User: The target is the chemotaxis protein CheW from a Gemmatimonadaceae bacterium, and the binder is a 65-residue minibinder.

Target sequence: MGSTRTLLFRVGERVYGCDIAAVREIVPFRPATRLPGAPPYVLGLINLRGILTTVLDLGGWLEPERSPAEGGSIVLVDHGARHVGLAVDEMLDVQGIVPEPLGDVASGRGGVLKGVGRMDETVVILLDVSTLVEQVLA

Starting binder: GYPYIEFYLPPPAAILDEDLDEDVRERMIYNFGRIIKKELISLGFYRKVEVRFKDNEFVIRVILR

A model of the two together, with the target as the first chain:
Amino acid sequence: MGSTRTLLFRVGERVYGCDIAAVREIVPFRPATRLPGAPPYVLGLINLRGILTTVLDLGGWLEPERSPAEGGSIVLVDHGARHVGLAVDEMLDVQGIVPEPLGDVASGRGGVLKGVGRMDETVVILLDVSTLVEQVLA
Amino acid sequence: GYPYIEFYLPPPAAILDEDLDEDVRERMIYNFGRIIKKELISLGFYRKVEVRFKDNEFVIRVILR
């Protein structure tokens, strides 16, 4: 079928994408207030113009041995009444991406990795943001 | 009781504005404190959350689950 307008960004050595419709805003990385007792991939809280946002280290969740995020951008998404930010290493582009399913066996992380696509010669790993937020903050 | 863990959250810049009406500032502090408490409870890491404002910061005390 046709392409999906996809926000592309880099985490580590890989390019990821998500449906642009899930994205509220993109801001430069800023330090978050750490939350006692939270998992390491929860960077903490930021106050963005009066909106309290929980920031998740996407790289740290995807690759647990990775050092915590300390730069790049934060992709702001809403999930129900929650305001969530995904820290990513670099914003790349918005393009139409034709998804290719990975099949049930390849739908890693409980459906968070929903498929692959291509940006020129580069493989793009497609994320379901709603599922990701549900699993990380469940 | 259980021991608290204390941490701090900077307020929205508007609360710190020297020219802000004091009644408005107090209302903003109260409202944002309620937002903090509600969000922290909803994350599920804490069995108790207390939020106060002191010395231009929100002072948050929690008890882990």
């Amino acid at each position: 079928m046709g392409s999906t307008r996809t926000l592309l960004f880099r985490v580590g050595e890989r390019v990821y994408g998500c449906d642009i419709a899930a994205v509220r805003e993109i801001v430069p990385f800023r330090p978050a207030t750490r939350l006692p007792g939270a998992p390491p991939y929860v960077l903490g809280l930021i106050n963005l113009r009066g909106i309290l946002t929980t920031v998740l280290d996407l790289g740290g969740w995807l690759e647990p041995e990775r050092s915590p995020a300390e730069g790049g951008s934060i992709v702001l998404v809403d999930h129900g009444a929650r305001h969530v930010g995904l820290a990513v290493d670099e914003m790349l582009d918005v393009q139409g991406i034709v998804p290719e399913p990975l099949g049930d066996v390849a739908s890693g992380r409980g459906g968070v990795l929903k498929g692959v696509g291509r940006m020129d010669e580069t493989v793009v790993i497609l994320l379901d943001v709603s599922t990701l937020v549900e699993q990380v903050l469940a | 009781g259980y021991p608290y863990i204390e941490f701090y959250l900077p307020p929205p810049a508007a609360i710190l504005d020297e020219d802000l009406d004091e009644d408005v500032r107090e209302r903003m502090i109260y409202n944002f404190g309620r937002i903090i408490k509600k969000e922290l409870i909803s994350l599920g890491f804490y069995r108790k959350v207390e939020v106060r404002f002191k010395d231009n910061e929100f002072v948050i005390r929690v008890i882990l689950r």

Where does the binder sit?

Advisor: It covers a target loop running from T33 to P39 and a neighboring strand surface that includes L45, N47, L52, T54 and R82. The binder's first strand lies against that loop, and its helix crosses target L52. All structures and outcomes here are computed predictions, plausible but never measured. Each round alters the parent, meaning the best design so far.

User: Do L40K and F45L together disrupt the binder's association with the target?

Advisor: Binder L40, in the helix, grazes target L35 and L45, while binder F45, in a loop, rests on target A38 and P39. Yes, association is predicted to be severely disrupted. No reliable bound arrangement emerges. A charge beside leucines and the loss of a ring could each hurt, but this round cannot separate them.

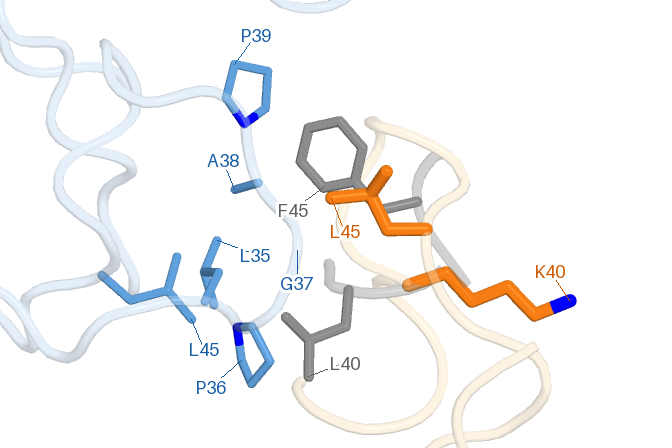
Binder changes L40K and F45L near target L35, A38, P39 and L45, with old side chains gray, new ones orange and target residues blue. Each close-up shows one of several predicted models, with close polar atoms joined by dashes; the description keeps to bonds found in a majority of the models.

User: If we make L40I alone, beside those same target leucines, do we lose affinity?

Advisor: Yes, predicted affinity falls. Isoleucine settles against target L45 and binder F45 reaches target V42, but binder P12 leaves target N47. Branching close to the backbone may shift how the helix sits.

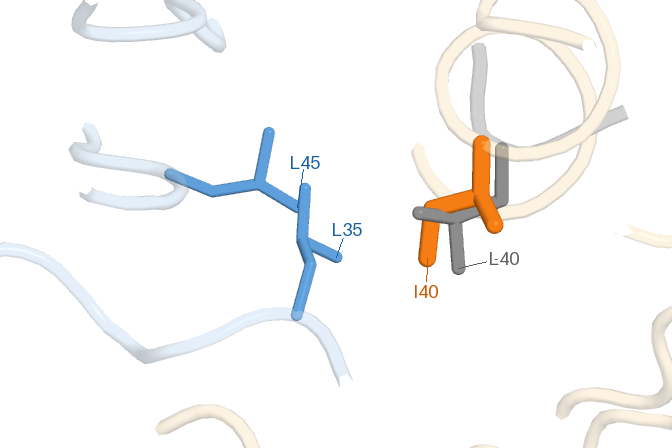
Binder change L40I beside target L35 and L45.

User: Binder F32, in the helix, lies against target N47, G50 and L52. If the parent acquires F32L, which direction would binding move?

Advisor: Downward, most likely. Leucine keeps no lasting hold on the target, although binder L9 picks up target L45. It probably lacks the reach and flat face of the ring.

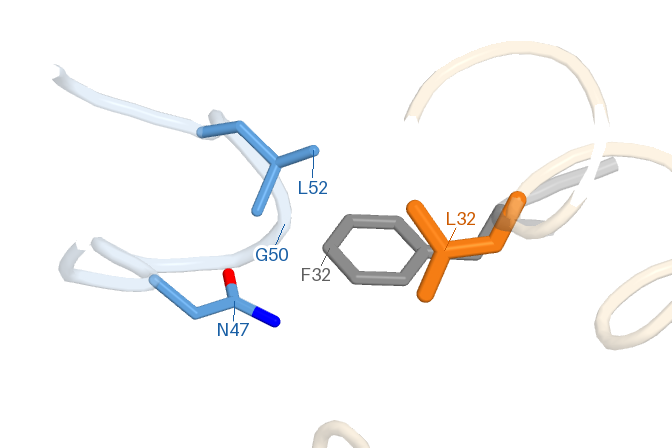
Binder change F32L near target N47, G50 and L52.

User: I only have budget for variants that improve binding. Does F32K, replacing that same ring, qualify?

Advisor: It doesn't; modelled binding drops sharply. Lysine hydrogen-bonds to the backbone of target G50, but the ring's packing disappears and binder P12 loses target N47. A flexible, charged chain seems a poor cover for target L52.

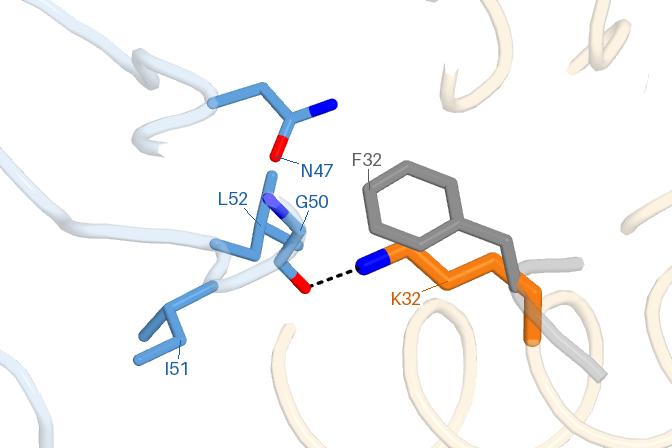
Binder change F32K near target N47, G50, I51 and L52.

User: Back to binder L40 and its light touch on target L35 and L45. L40H: keep or toss, binding-wise?

Advisor: Toss; predicted binding is much worse, and the binder has no dependable placement. A polar ring probably fits badly in this greasy spot, so even a faint contact can mark a demanding position.

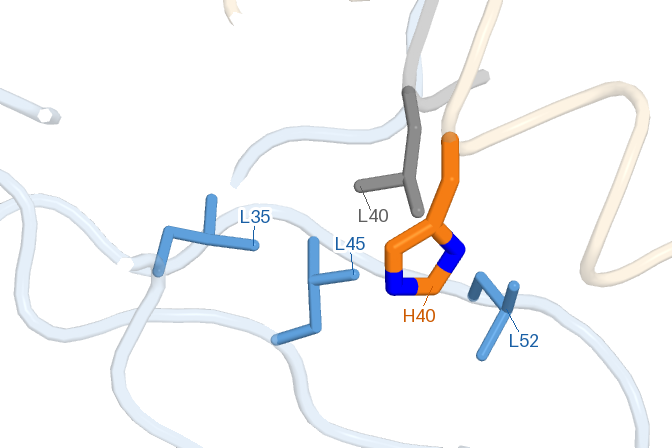
Binder change L40H among target L35, L45 and L52.

User: Binder P11, in a loop, just brushes target N47. Does P11G disrupt association?

Advisor: Yes, association is expected to weaken. Glycine still brushes target N47, but neighboring binder P12 no longer rests on it. Proline restricts the backbone, so glycine may loosen the loop.

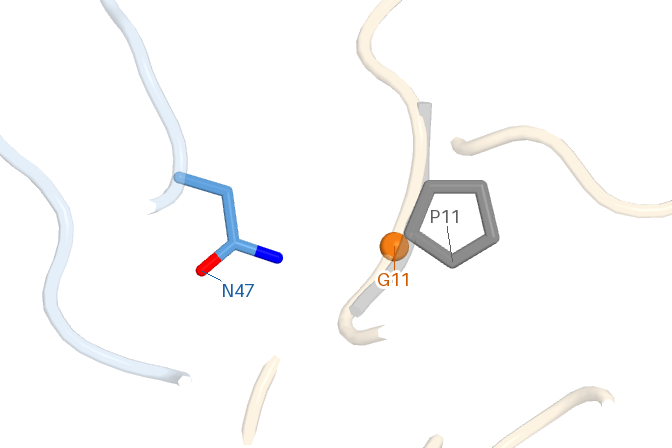
Binder change P11G beside target N47.

User: Binder S42, in the helix, hydrogen-bonds through its backbone to target R82. If we make S42L, do we lose affinity?

Advisor: No, we are predicted to gain it, and this becomes the parent. Leucine lies against target R82, binder E39 forms a salt bridge with that arginine, and the backbone of binder P11 bonds to target N47. Leucine may steady arginine's hydrocarbon stem, positioning its charged tip for the glutamate.

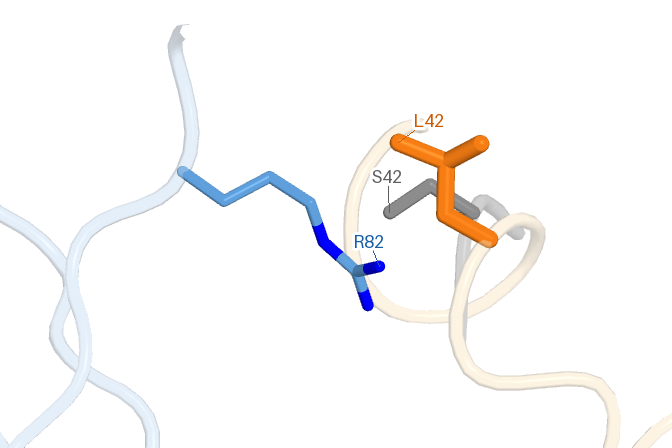
Binder change S42L beside target R82.

User: Suppose this parent acquires L42D and L43M. Which way would binding move?

Advisor: Binder L42 leans on target R82, and its helix neighbor L43 skims target L35, T54, R82 and L137. Binding most likely moves downward. Methionine presses against target L35 and T54, but aspartate only grazes target R82 and A138. An opposite charge may not replace leucine's packing, though either change could be responsible.

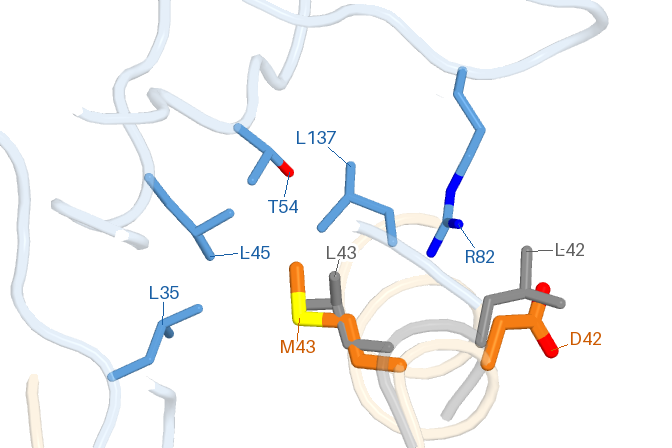
Binder changes L42D and L43M near target L35, T54, R82 and L137.

User: In this parent, binder F32 rests on target L52. Does F32V earn a place in my budget?

Advisor: It doesn't; computed binding falls steeply. Valine makes no consistent contact, and binder P11 and P12 lose their hold on the target's N47 and G50 region. Like leucine, it probably cannot fill the ring's space, and it is shorter still.

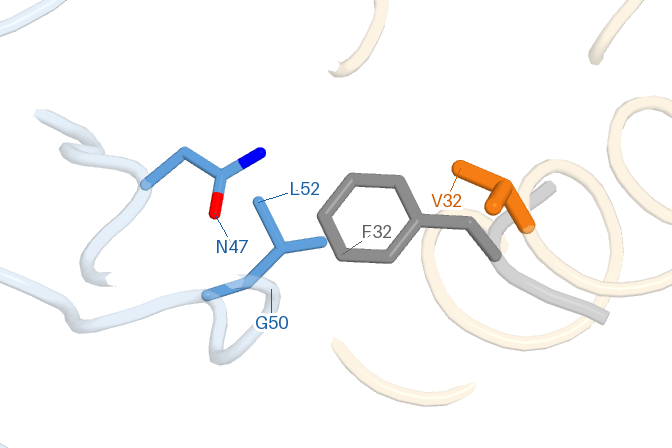
Binder change F32V near target N47, G50 and L52.

User: Binder I35 also sits on target L52. Keep or toss I35P?

Advisor: Toss; predicted binding worsens greatly. Proline hardly reaches target L52, and binder L64 leaves target G37, although binder F32 gains target G50. Proline lacks the backbone hydrogen that a helix relies on, so it probably distorts this one.

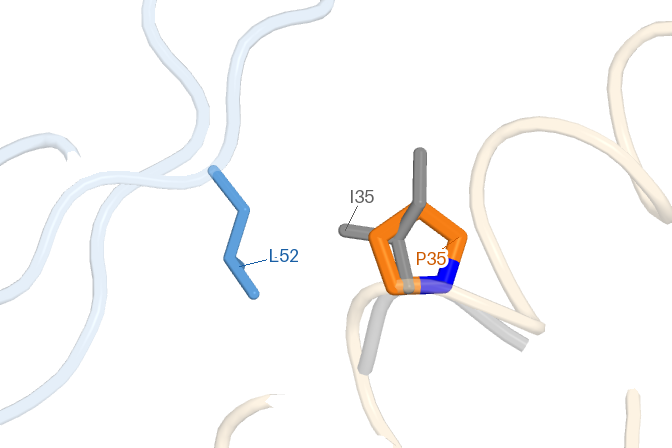
Binder change I35P beside target L52.

User: Binder L64, on the third strand, contacts target P36 and G37. Does L64T disrupt association?

Advisor: No, modelled association is about the same, and the parent stays. Threonine only skims those residues, which suggests that close packing from this position contributes little.

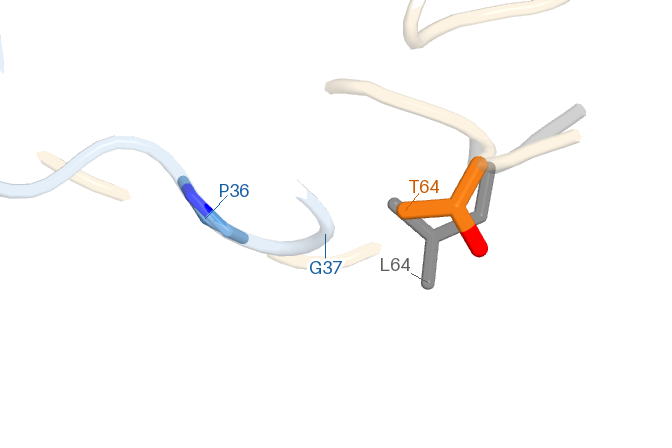
Binder change L64T beside target P36 and G37.

User: Would making I15F and F45I together cost us affinity?

Advisor: Binder I15, in a loop, has no regular target contact, while binder F45 covers target A38 and P39. Yes, predicted affinity falls a long way. The new F15 finds no partner, and binder I45 keeps target A38 but loses P39. Binder E39 also loses its hydrogen bond to target T54 and its salt bridge to R82. The missing ring is a plausible cause, but I15F may contribute.

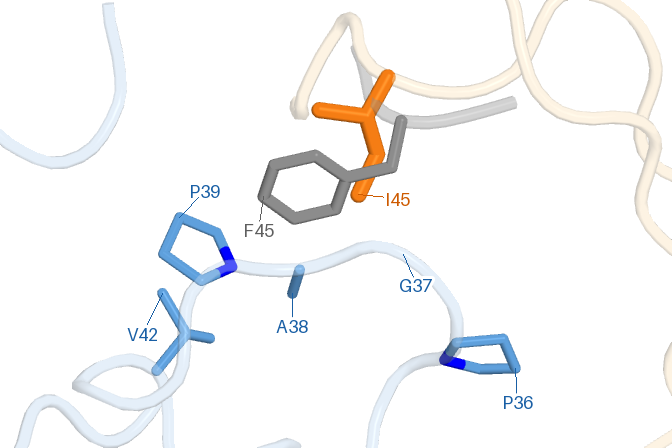
Binder change F45I near target P36, G37, A38, P39 and V42.

User: Binder Y46, in a loop, lies on target P36 and hydrogen-bonds to its backbone. Where would binding go with Y46F?

Advisor: Far downward, most likely. Phenylalanine cannot make that bond and only grazes target L35 and P36. Since just the hydroxyl is removed, it probably anchors the ring against the target loop.

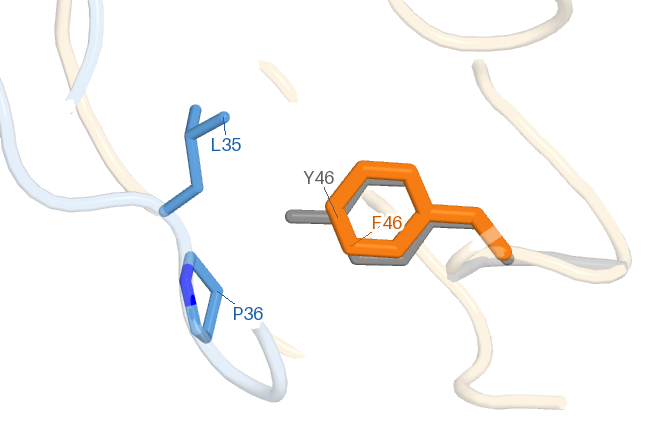
Binder change Y46F beside target L35 and P36.

User: Binder L43 has only glancing contacts with target L35, T54, R82 and L137. Does L43N qualify as an improvement worth paying for?

Advisor: It doesn't; binding is predicted to drop heavily. Asparagine hydrogen-bonds to target T54, and its backbone bonds to that of target A138, yet binder P11 and P12 lose their contacts around target N47. The new bonds may not repay the cost of taking a polar group out of water and placing it among leucines.

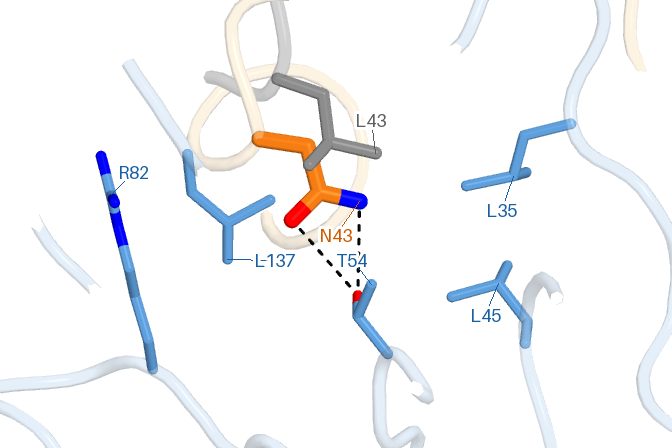
Binder change L43N among target L35, L45, T54, R82 and L137.

User: F45V alone removes the binder's ring from target A38 and P39. Keep or toss?

Advisor: Toss; computed binding worsens. Valine meets target G37 instead, and binder E39 loses its bond to target T54. With this position isolated, a small branched side chain appears unable to span the patch that the ring covers.

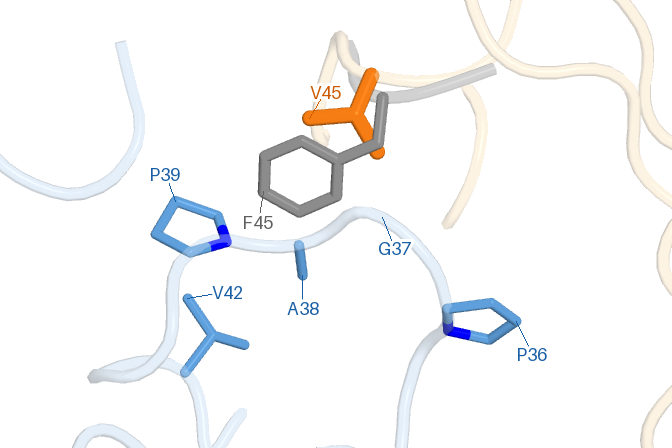
Binder change F45V near target G37, A38 and P39.

User: Do Y8K and F45L together disrupt association?

Advisor: Binder Y8, on the first strand, lightly touches target T33, and binder F45 still covers target A38 and P39. Yes, the predicted disruption is large. Lysine keeps the faint T33 contact, while the new leucine holds A38 without P39. Binder P11 and P12 let go of target N47, and binder E39 loses its bond to target T54. This fits a need for a ring at binder position 45, though the share due to Y8K is unknown.

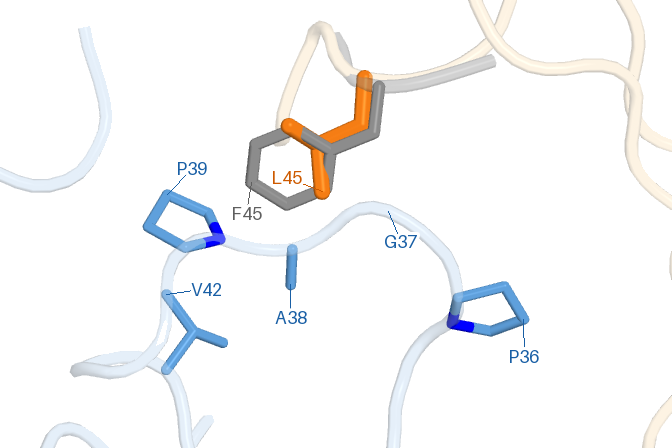
Binder change F45L near target P36, G37, A38, P39 and V42.

User: If we make F32H and F45Y, altering the binder's rings on target L52 and on target A38 and P39, do we lose affinity?

Advisor: No, predicted affinity rises, and both changes join S42L in the parent. Histidine hydrogen-bonds to target N47, and tyrosine preserves the contacts with target A38 and P39. The backbone bond to target N47 passes from binder P11 to P10. Keeping flat rings while adding polar groups may suit both spots, but neither change can be credited alone.

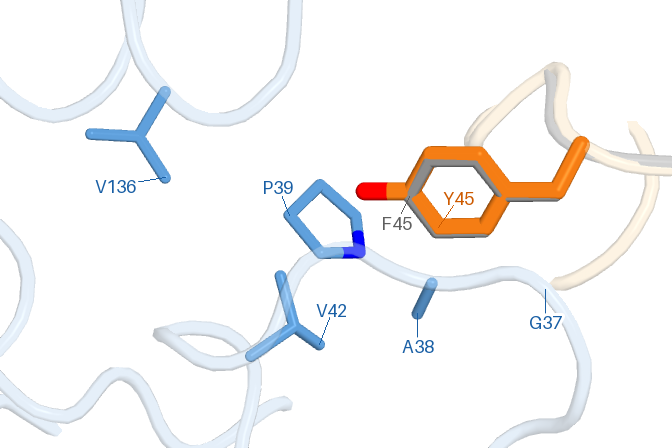
Binder change F45Y near target A38, P39, V42 and V136.

User: Binder L42 still leans on target R82. If the parent acquires L42W, which direction does binding take?

Advisor: Downward, most likely. Tryptophan touches target A81 as well as R82, so the contacts don't explain the decline. Its bulk may be harder to accommodate than leucine's.

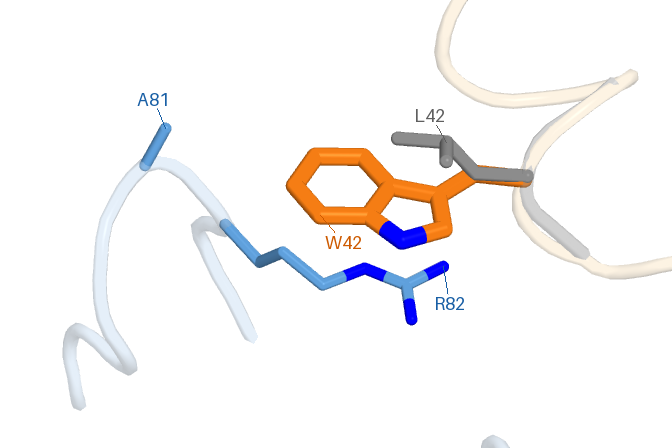
Binder change L42W beside target A81 and R82.

User: Binder L9, on the first strand, rests against target T33 and L45. Does L9H qualify for my budget?

Advisor: It qualifies; predicted binding goes up, and the change is carried forward. Histidine hydrogen-bonds to target T33 and N47 and nestles against both, along with target L45, I46 and L52. Binder H32 also gains contact with target L52. A compact ring that can donate and accept hydrogen bonds probably suits this partly polar, partly greasy patch.

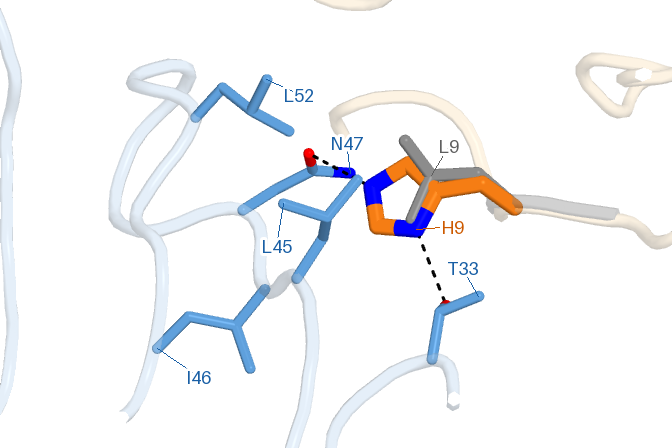
Binder change L9H among target T33, L45, I46, N47 and L52.

User: Which design comes out best overall?

Advisor: The one carrying L9H, F32H, S42L and F45Y. It is predicted to bind far better than the starting design, and its interface is modelled with confidence.

Final binder: GYPYIEFYHPPPAAILDEDLDEDVRERMIYNHGRIIKKELILLGYYRKVEVRFKDNEFVIRVILR

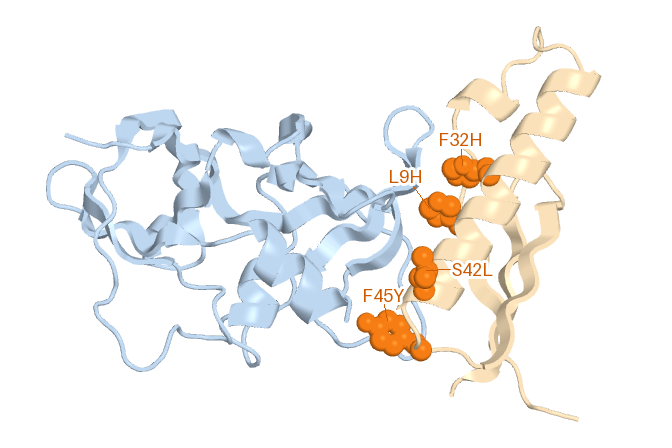
The whole final complex, with the target pale blue, the binder pale orange and the side chains that differ from the start as orange spheres.

User: What does this target want from a binder?

Advisor: The predictions favor a nonpolar center bordered by well-placed hydrogen bonds. Binder I35 and I36 cover target L52, while binder I5 and F7 lie on the target loop around P36. Leucine fares best among the residues tried at binder positions 40 and 43. That target loop also favors tyrosine at binder position 46, whose hydroxyl reaches its backbone, and an aromatic ring at binder position 45, over target A38 and P39.

Around target N47, the predictions favor histidine at binder position 9, a flat ring at 32 and a proline-rich loop offering backbone hydrogen bonds. At target R82, they favor a medium-sized nonpolar side chain at binder position 42, with binder E39 supplying a salt bridge and a bond to target T54. Binder position 64 is more forgiving and tolerates threonine.

On the binder, they argue against non-aromatic replacements at 32 or 45, polar residues at 40 or 43, tryptophan at 42, glycine at 11, proline at 35 and removal of the hydroxyl at 46. An added contact or hydrogen bond is not enough to raise predicted affinity, especially when existing packing is lost in exchange.